# Changing a nanobody at the surface of HicA

The nanobody studied here covers a patch of the bacterial toxin HicA made of strand residues, neighbouring loops and parts of helices. The patch offers hydrophobic side chains, several lysines and exposed backbone.

Target: MDKRSVEKGLQKKGFVKDGGDHHYFVYFSMEGKKTPVKTKTSHGSSKYKTLGAPLIAQMARQCKLTKQEFTDLIECPLSQKKYEEQLLDQEII

Starting nanobody: QVQLQESGGGLVQAGGSLRLSCAASGTIDSIGIGGWYRQAPGKERELVASIFPGDNTYYADSVKGRFTISRDNAKNTVYLQMNSLKPEDTAVYYCAVIDWKDLFTPDQYPYWGQGTQVTVSS

Structure prediction before any mutation:
Amino acid sequence: MDKRSVEKGLQKKGFVKDGGDHHYFVYFSMEGKKTPVKTKTSHGSSKYKTLGAPLIAQMARQCKLTKQEFTDLIECPLSQKKYEEQLLDQEII
Amino acid sequence: QVQLQESGGGLVQAGGSLRLSCAASGTIDSIGIGGWYRQAPGKERELVASIFPGDNTYYADSVKGRFTISRDNAKNTVYLQMNSLKPEDTAVYYCAVIDWKDLFTPDQYPYWGQGTQVTVSS
Repeated sequence: MDKRSVEKGLQKKGFVKDGGDHHYFVYFSMEGKKTPVKTKTSHGSSKYKTLGAPLIAQMARQCKLTKQEFTDLIECPLSQKKYEEQLLDQEII
Repeated sequence: QVQLQESGGGLVQAGGSLRLSCAASGTIDSIGIGGWYRQAPGKERELVASIFPGDNTYYADSVKGRFTISRDNAKNTVYLQMNSLKPEDTAVYYCAVIDWKDLFTPDQYPYWGQGTQVTVSS
């Protein structure tokens, strides 16, 4: 998956980029509450423009999603509302 | 430390428009996350719209396509443009703001306005 597209997709779904060097993204609820859910897109290497399957799998787990659900979150079928409902149902937030 | 002043509410006929404003003053650095909530009599307060850093927005299904949240960072002001108003939009509307500097702190706290009445007649 394209790194820029994944980062933009996260931000469209309530993730906010922290000012750190490793491109951390923290999920904030629809009401703006900071949650313990966070992920990152790279480990400091800028020469790769695509995210490999192992990193996508790691990001999906960090977002408390399957790989398919993570792809759906980024590509729009999984809305922020539905994602937040899933997190609440799992008592993660 | 931070005061929110809502304005722009009032009485309007169905199909009309109103623009709500929420001006933040005091020791605020900048708006990190802004939101509009509403509470109708006998109901719980509900989120209407929110605006995130980078101007990503969320809307409740009941207002999507009719309401637009926006902000003016130079004035530390959040807006809600409400078009095609319906009687079921009648409520007290509250602004909430989280200061940018507080977004990633453990003690994140939203500031709340006093509310502005919106009444939509049929």

Structures and outcomes alike are computed, with each effect drawn from comparing predicted interfaces rather than from measurement. Numbering runs sequentially along each chain, not by an antibody scheme. Every change is in the binder, and each mutant is compared with the working design, the best so far, which stays in place unless a change is carried forward.

## F to S at position 104

What does F to S at position 104 do to predicted affinity? It lowers it sharply. The binder's F104, in CDR3, lies across target V16, D18, V26 and F28. With serine no reliable pose emerges, probably because a small polar group cannot cover that largely hydrophobic surface.

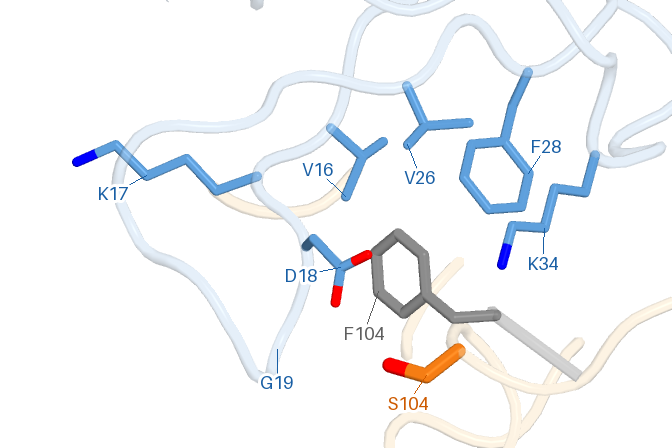
F to S at position 104, with the old side chain gray, the new one orange, and target residues including V16, V26 and F28 blue. Only one of the repeated predictions is pictured each time, with dashes for its possible hydrogen bonds; the text counts only contacts that most of the models share.

## Q to K at position 108

Does the mutant with Q to K at position 108 gain or lose predicted affinity? It loses heavily. In CDR3, Q108 hydrogen-bonds to the backbone of target G32 and K34 and rests against K33 and K34. The mutant has no dependable placement, perhaps because lysine replaces the amide with a positive charge beside those lysines.

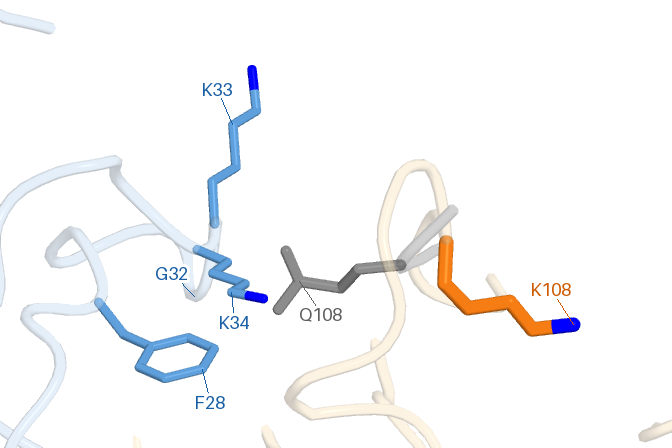
Q to K at position 108, beside target G32, K33 and K34.

## F to N at position 52

Is predicted binding better after F to N at position 52? No, it is far worse, and the pose becomes uncertain. This CDR2 phenylalanine touches target F28 and M30, oily partners that a short amide presumably suits poorly.

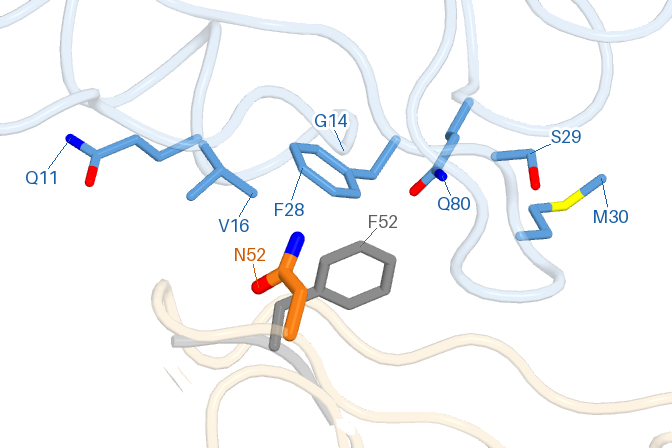
F to N at position 52, near target F28 and M30.

## Y to W at position 58, F to L at position 104

What do Y to W at position 58 and F to L at position 104 do to modelled affinity? They cut it steeply, leaving no trustworthy pose. The binder's Y58, in CDR2, leans on target M30. Tryptophan may crowd that spot, or leucine may cover less than F104 does, but the two cannot be separated.

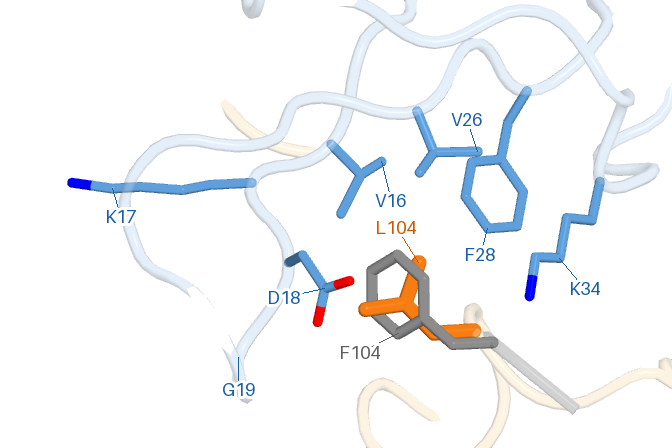
F to L at position 104, over target V16, V26 and F28.

## F to P at position 104

Is affinity expected to rise or fall with F to P at position 104? It falls a long way, and the binder finds no clear placement. Proline lacks the reach to span target V16, V26 and F28, and may also distort CDR3.

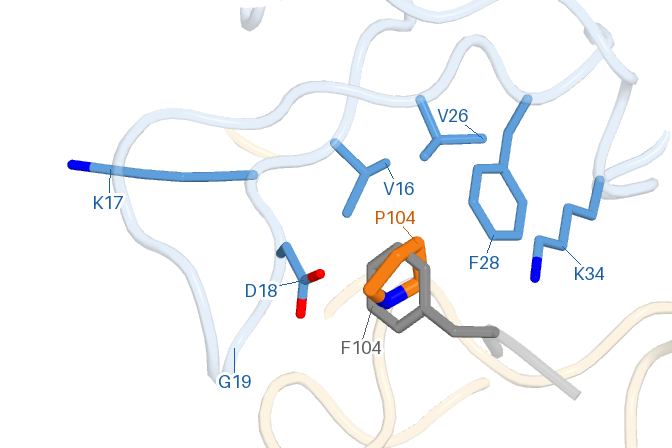
F to P at position 104, near target V16, D18, V26 and F28.

## F to W at position 52

Does F to W at position 52 improve predicted binding? No, it is much worse, with no credible pose. Since both asparagine and a larger aromatic fare badly, the space by target F28 and M30 seems to select for shape as well as hydrophobicity.

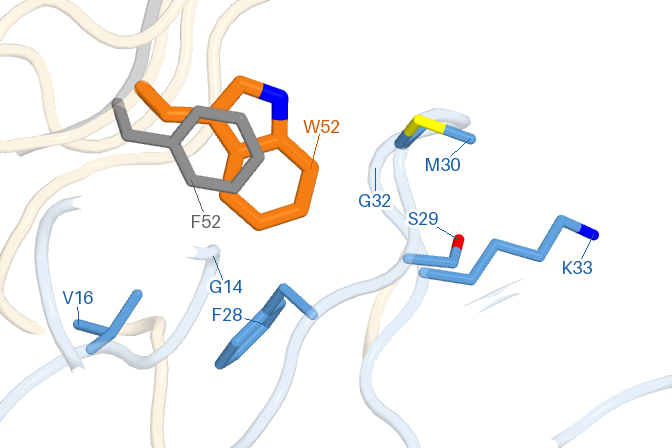
F to W at position 52, beside target F28, S29 and M30.

## G to A at position 54

What does G to A at position 54 do to predicted affinity? It raises it. This CDR2 glycine makes no lasting contact, whereas alanine's methyl meets target Q11. The binder's F52 also reaches target G14, and the F104 backbone gains a hydrogen bond to target K34. Alanine may both fill a gap and steady the loop. This mutant becomes the working design.

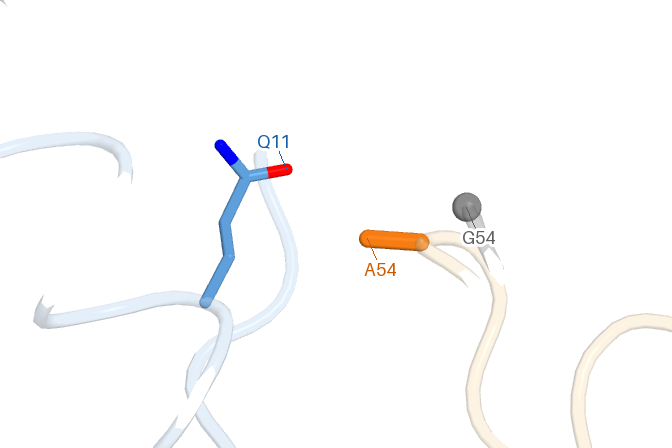
G to A at position 54, next to target Q11.

## I to V at position 33, P to Y at position 106

With I to V at position 33 and P to Y at position 106, is predicted affinity gained or lost? It is lost. In CDR1, I33 touches target F28 and G32, but the shorter valine keeps only G32. In CDR3, P106 grazes target K34, while tyrosine finds no stable partner. The binder's F52 picks up target M30, evidently too little to compensate. Either change could be responsible.

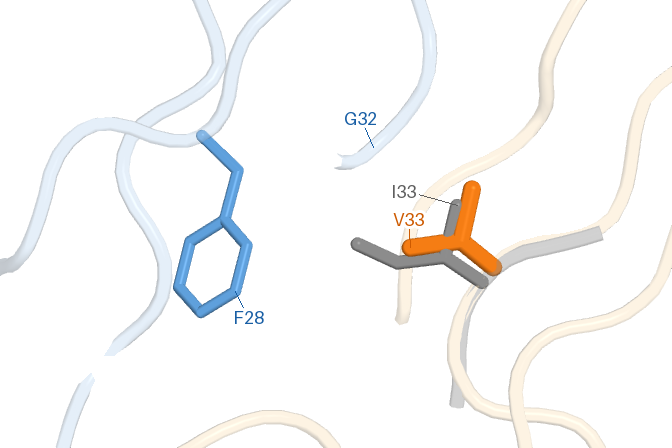
I to V at position 33, near target F28 and G32.

## I to G at position 98

Is modelled binding better after I to G at position 98? No, it is worse. The CDR3 isoleucine's contact with target G32 disappears, and the binder's Q108 loses its hydrogen bond and packing with target K34. Isoleucine therefore seems to brace CDR3 as well as touch the target.

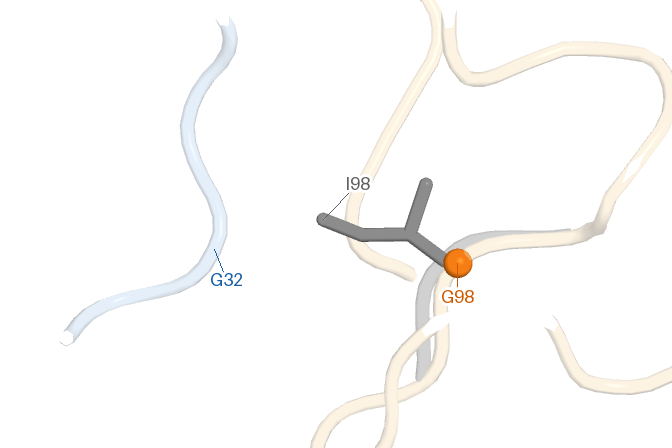
I to G at position 98, facing target G32.

## F to T at position 52, P to L at position 53

How do F to T at position 52 and P to L at position 53 affect predicted affinity? They lower it greatly, and no convincing pose remains. The binder gives up a ring against target G14 and F28 and a rigid proline against target V16. Losing F52 could suffice, so leucine's share is unknown.

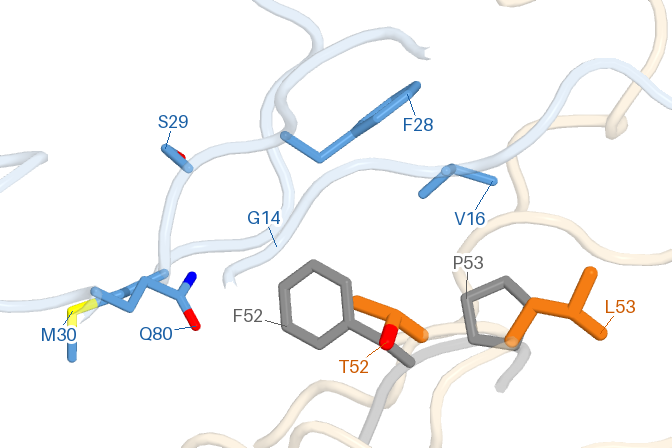
F to T at position 52 and P to L at position 53, near target G14, V16 and F28.

## P to D at position 53, F to L at position 104

Does the mutant with P to D at position 53 and F to L at position 104 gain or lose computed affinity? It loses a great deal, and its placement is unresolved. Both original residues touch target V16. A charge beside that valine and a smaller side chain over it are each plausible causes.

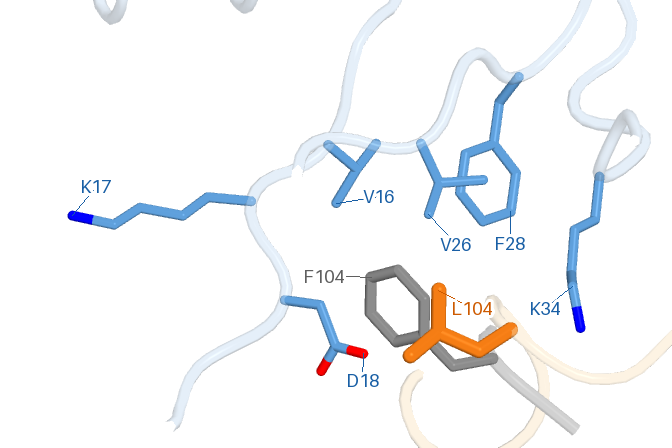
F to L at position 104, overlaid on the working design's pose by target V16, V26 and F28.

## P to V at position 53, N to D at position 56

Is predicted binding better with P to V at position 53 and N to D at position 56? No, it is far worse, with no settled pose. In CDR2, N56 hydrogen-bonds to the backbone of target Q11 and touches Q11 and K12. Aspartate lacks its donor group, while valine at 53 lacks proline's rigidity. Neither is tested alone.

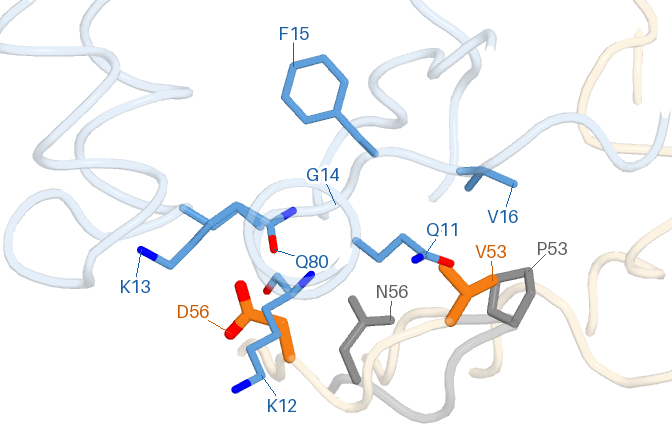
P to V at position 53 and N to D at position 56, near target Q11, K12 and V16.

## Q to I at position 108

What does Q to I at position 108 do to expected affinity? It lowers it sharply. Isoleucine nestles against target F28 and K34 but cannot make glutamine's hydrogen bonds. The binder's F104 gains contact with target K17 yet loses its backbone bond to K34. New packing apparently cannot pay for the polar links.

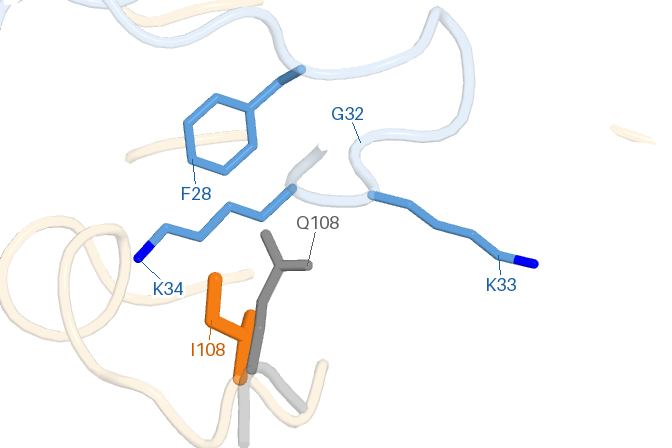
Q to I at position 108, beside target F28, G32 and K34.

## Q to F at position 108

Does Q to F at position 108 gain or lose predicted affinity? It loses much of it, and the pose is indeterminate. With lysine, isoleucine and phenylalanine all faring badly, the backbone around target G32 appears to favor a neutral hydrogen-bonding partner.

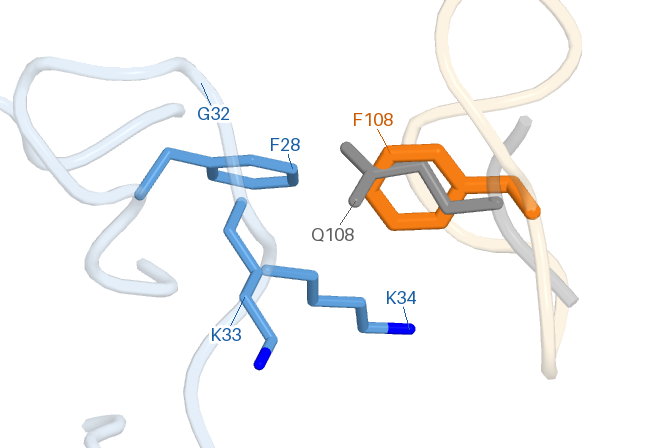
Q to F at position 108, near target G32, K33 and K34.

## N to F at position 56, L to V at position 103

Do N to F at position 56 and L to V at position 103 improve modelled binding? No, they weaken it. Phenylalanine still touches target Q11 and K12, without the hydrogen bond, and valine in CDR3 keeps leucine's contact with target F28. However, binder A54 leaves target Q11, binder I98 leaves target G32, and binder F52 trades target G14 for G32. Either change might cause this shift.

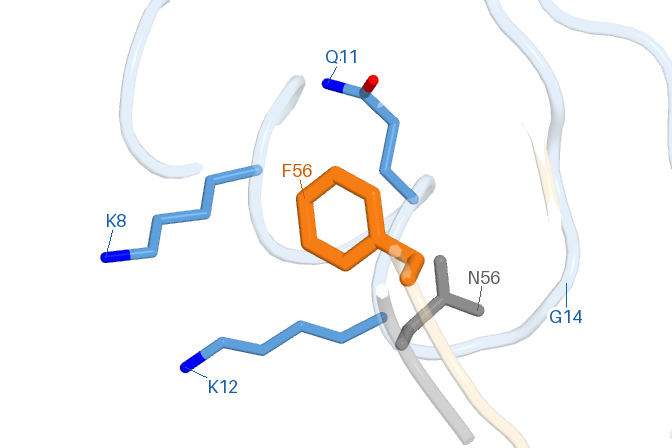
N to F at position 56, beside target Q11 and K12.

## D to T at position 29, N to S at position 56

What do D to T at position 29 and N to S at position 56 do to predicted affinity? They leave it about the same, and neither is kept. Position 29, in CDR1, holds no steady contact either way. Serine preserves the bond to target Q11's backbone and the contact with K12, and binder W100 settles against target V16.

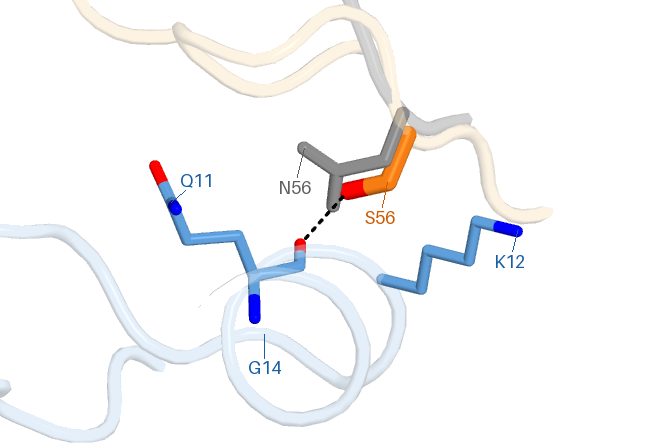
N to S at position 56, near target Q11, K12 and G14.

## N to G at position 56, W to R at position 100

With N to G at position 56 and W to R at position 100, is computed affinity gained or lost? It is gained. Glycine gives up the hydrogen bond and only brushes target Q11 and K12. In CDR3, W100 skims target V16 and K17, while arginine has no lasting contact. The contacts do not explain the gain. Both changes enter the working design.

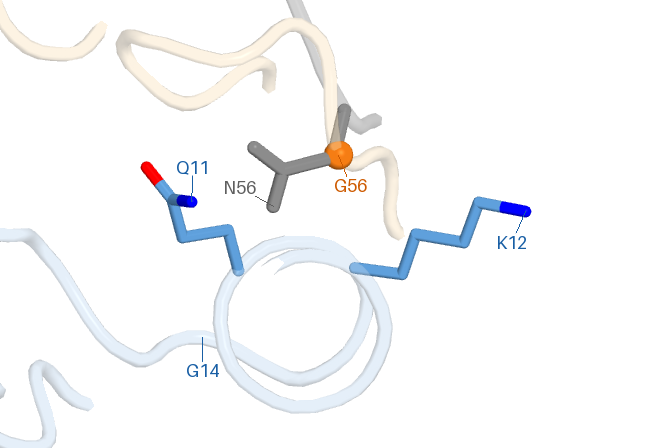
N to G at position 56, beside target Q11, K12 and G14.

## G to S at position 56

Is predicted binding better after G to S at position 56? No, it is worse, although serine restores the bond to target Q11's backbone and packing with K12. Glycine itself is thus preferred to serine here, perhaps because it permits a loop conformation worth more than a hydrogen bond.

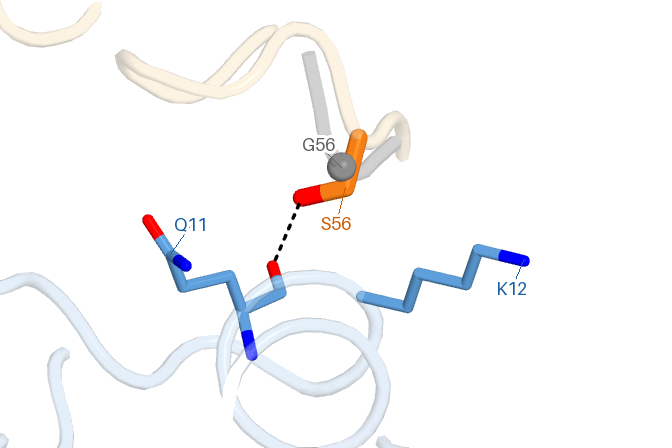
G to S at position 56, next to target Q11 and K12.

## L to Y at position 103, F to L at position 104

What do L to Y at position 103 and F to L at position 104 do to predicted affinity? They lower it drastically, leaving no reliable pose. Both original residues press on target F28, and moving the ring one position along apparently cannot recreate that fit. Every mutant carrying L104 fares badly, which casts suspicion on it, though it never appears alone.

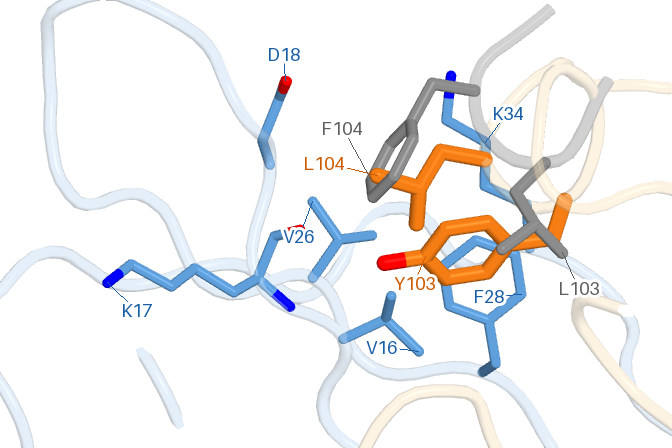
F to L at position 104, overlaid on the working design's pose near target V16, K17 and F28.

## What the target favors

The best design carries G to A at position 54, N to G at position 56 and W to R at position 100. Its predicted binding is far better than the start's, with moderate confidence in the modelled interface.

Final nanobody: QVQLQESGGGLVQAGGSLRLSCAASGTIDSIGIGGWYRQAPGKERELVASIFPADGTYYADSVKGRFTISRDNAKNTVYLQMNSLKPEDTAVYYCAVIDRKDLFTPDQYPYWGQGTQVTVSS

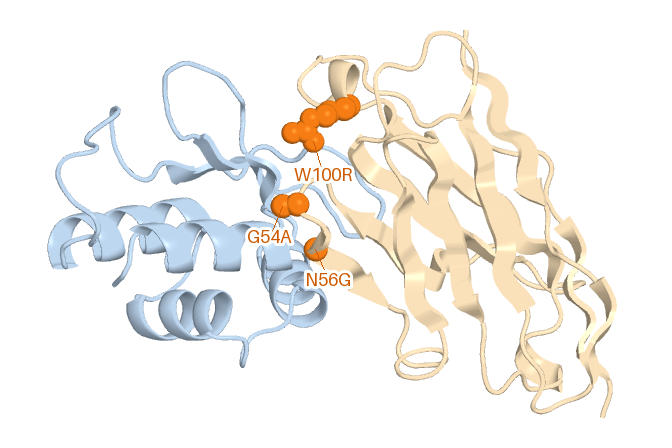
The final complex, with the target pale blue, the binder pale orange and side chains that differ from the start as orange spheres.

The predictions favor hydrophobic cover around target F28, with phenylalanine at binder positions 52 and 104 and support from I33, P53 and L103. They favor glutamine at 108, bonded to the backbone of target G32, with I98 nearby. Near target Q11 they prefer small residues, alanine at 54 and glycine at 56, while the contribution of R100 remains unknown. Binder L47, S50 and Y58 meet target M30, and binder D61 forms a salt bridge with target K81, though none is tested alone.

The predictions argue against shrinking F104, resizing F52, stripping the side chain from 98, or putting a positive or hydrophobic residue at 108. They also give no reason to add a contact for its own sake, since an extra hydrogen bond at 56 comes with weaker predicted binding.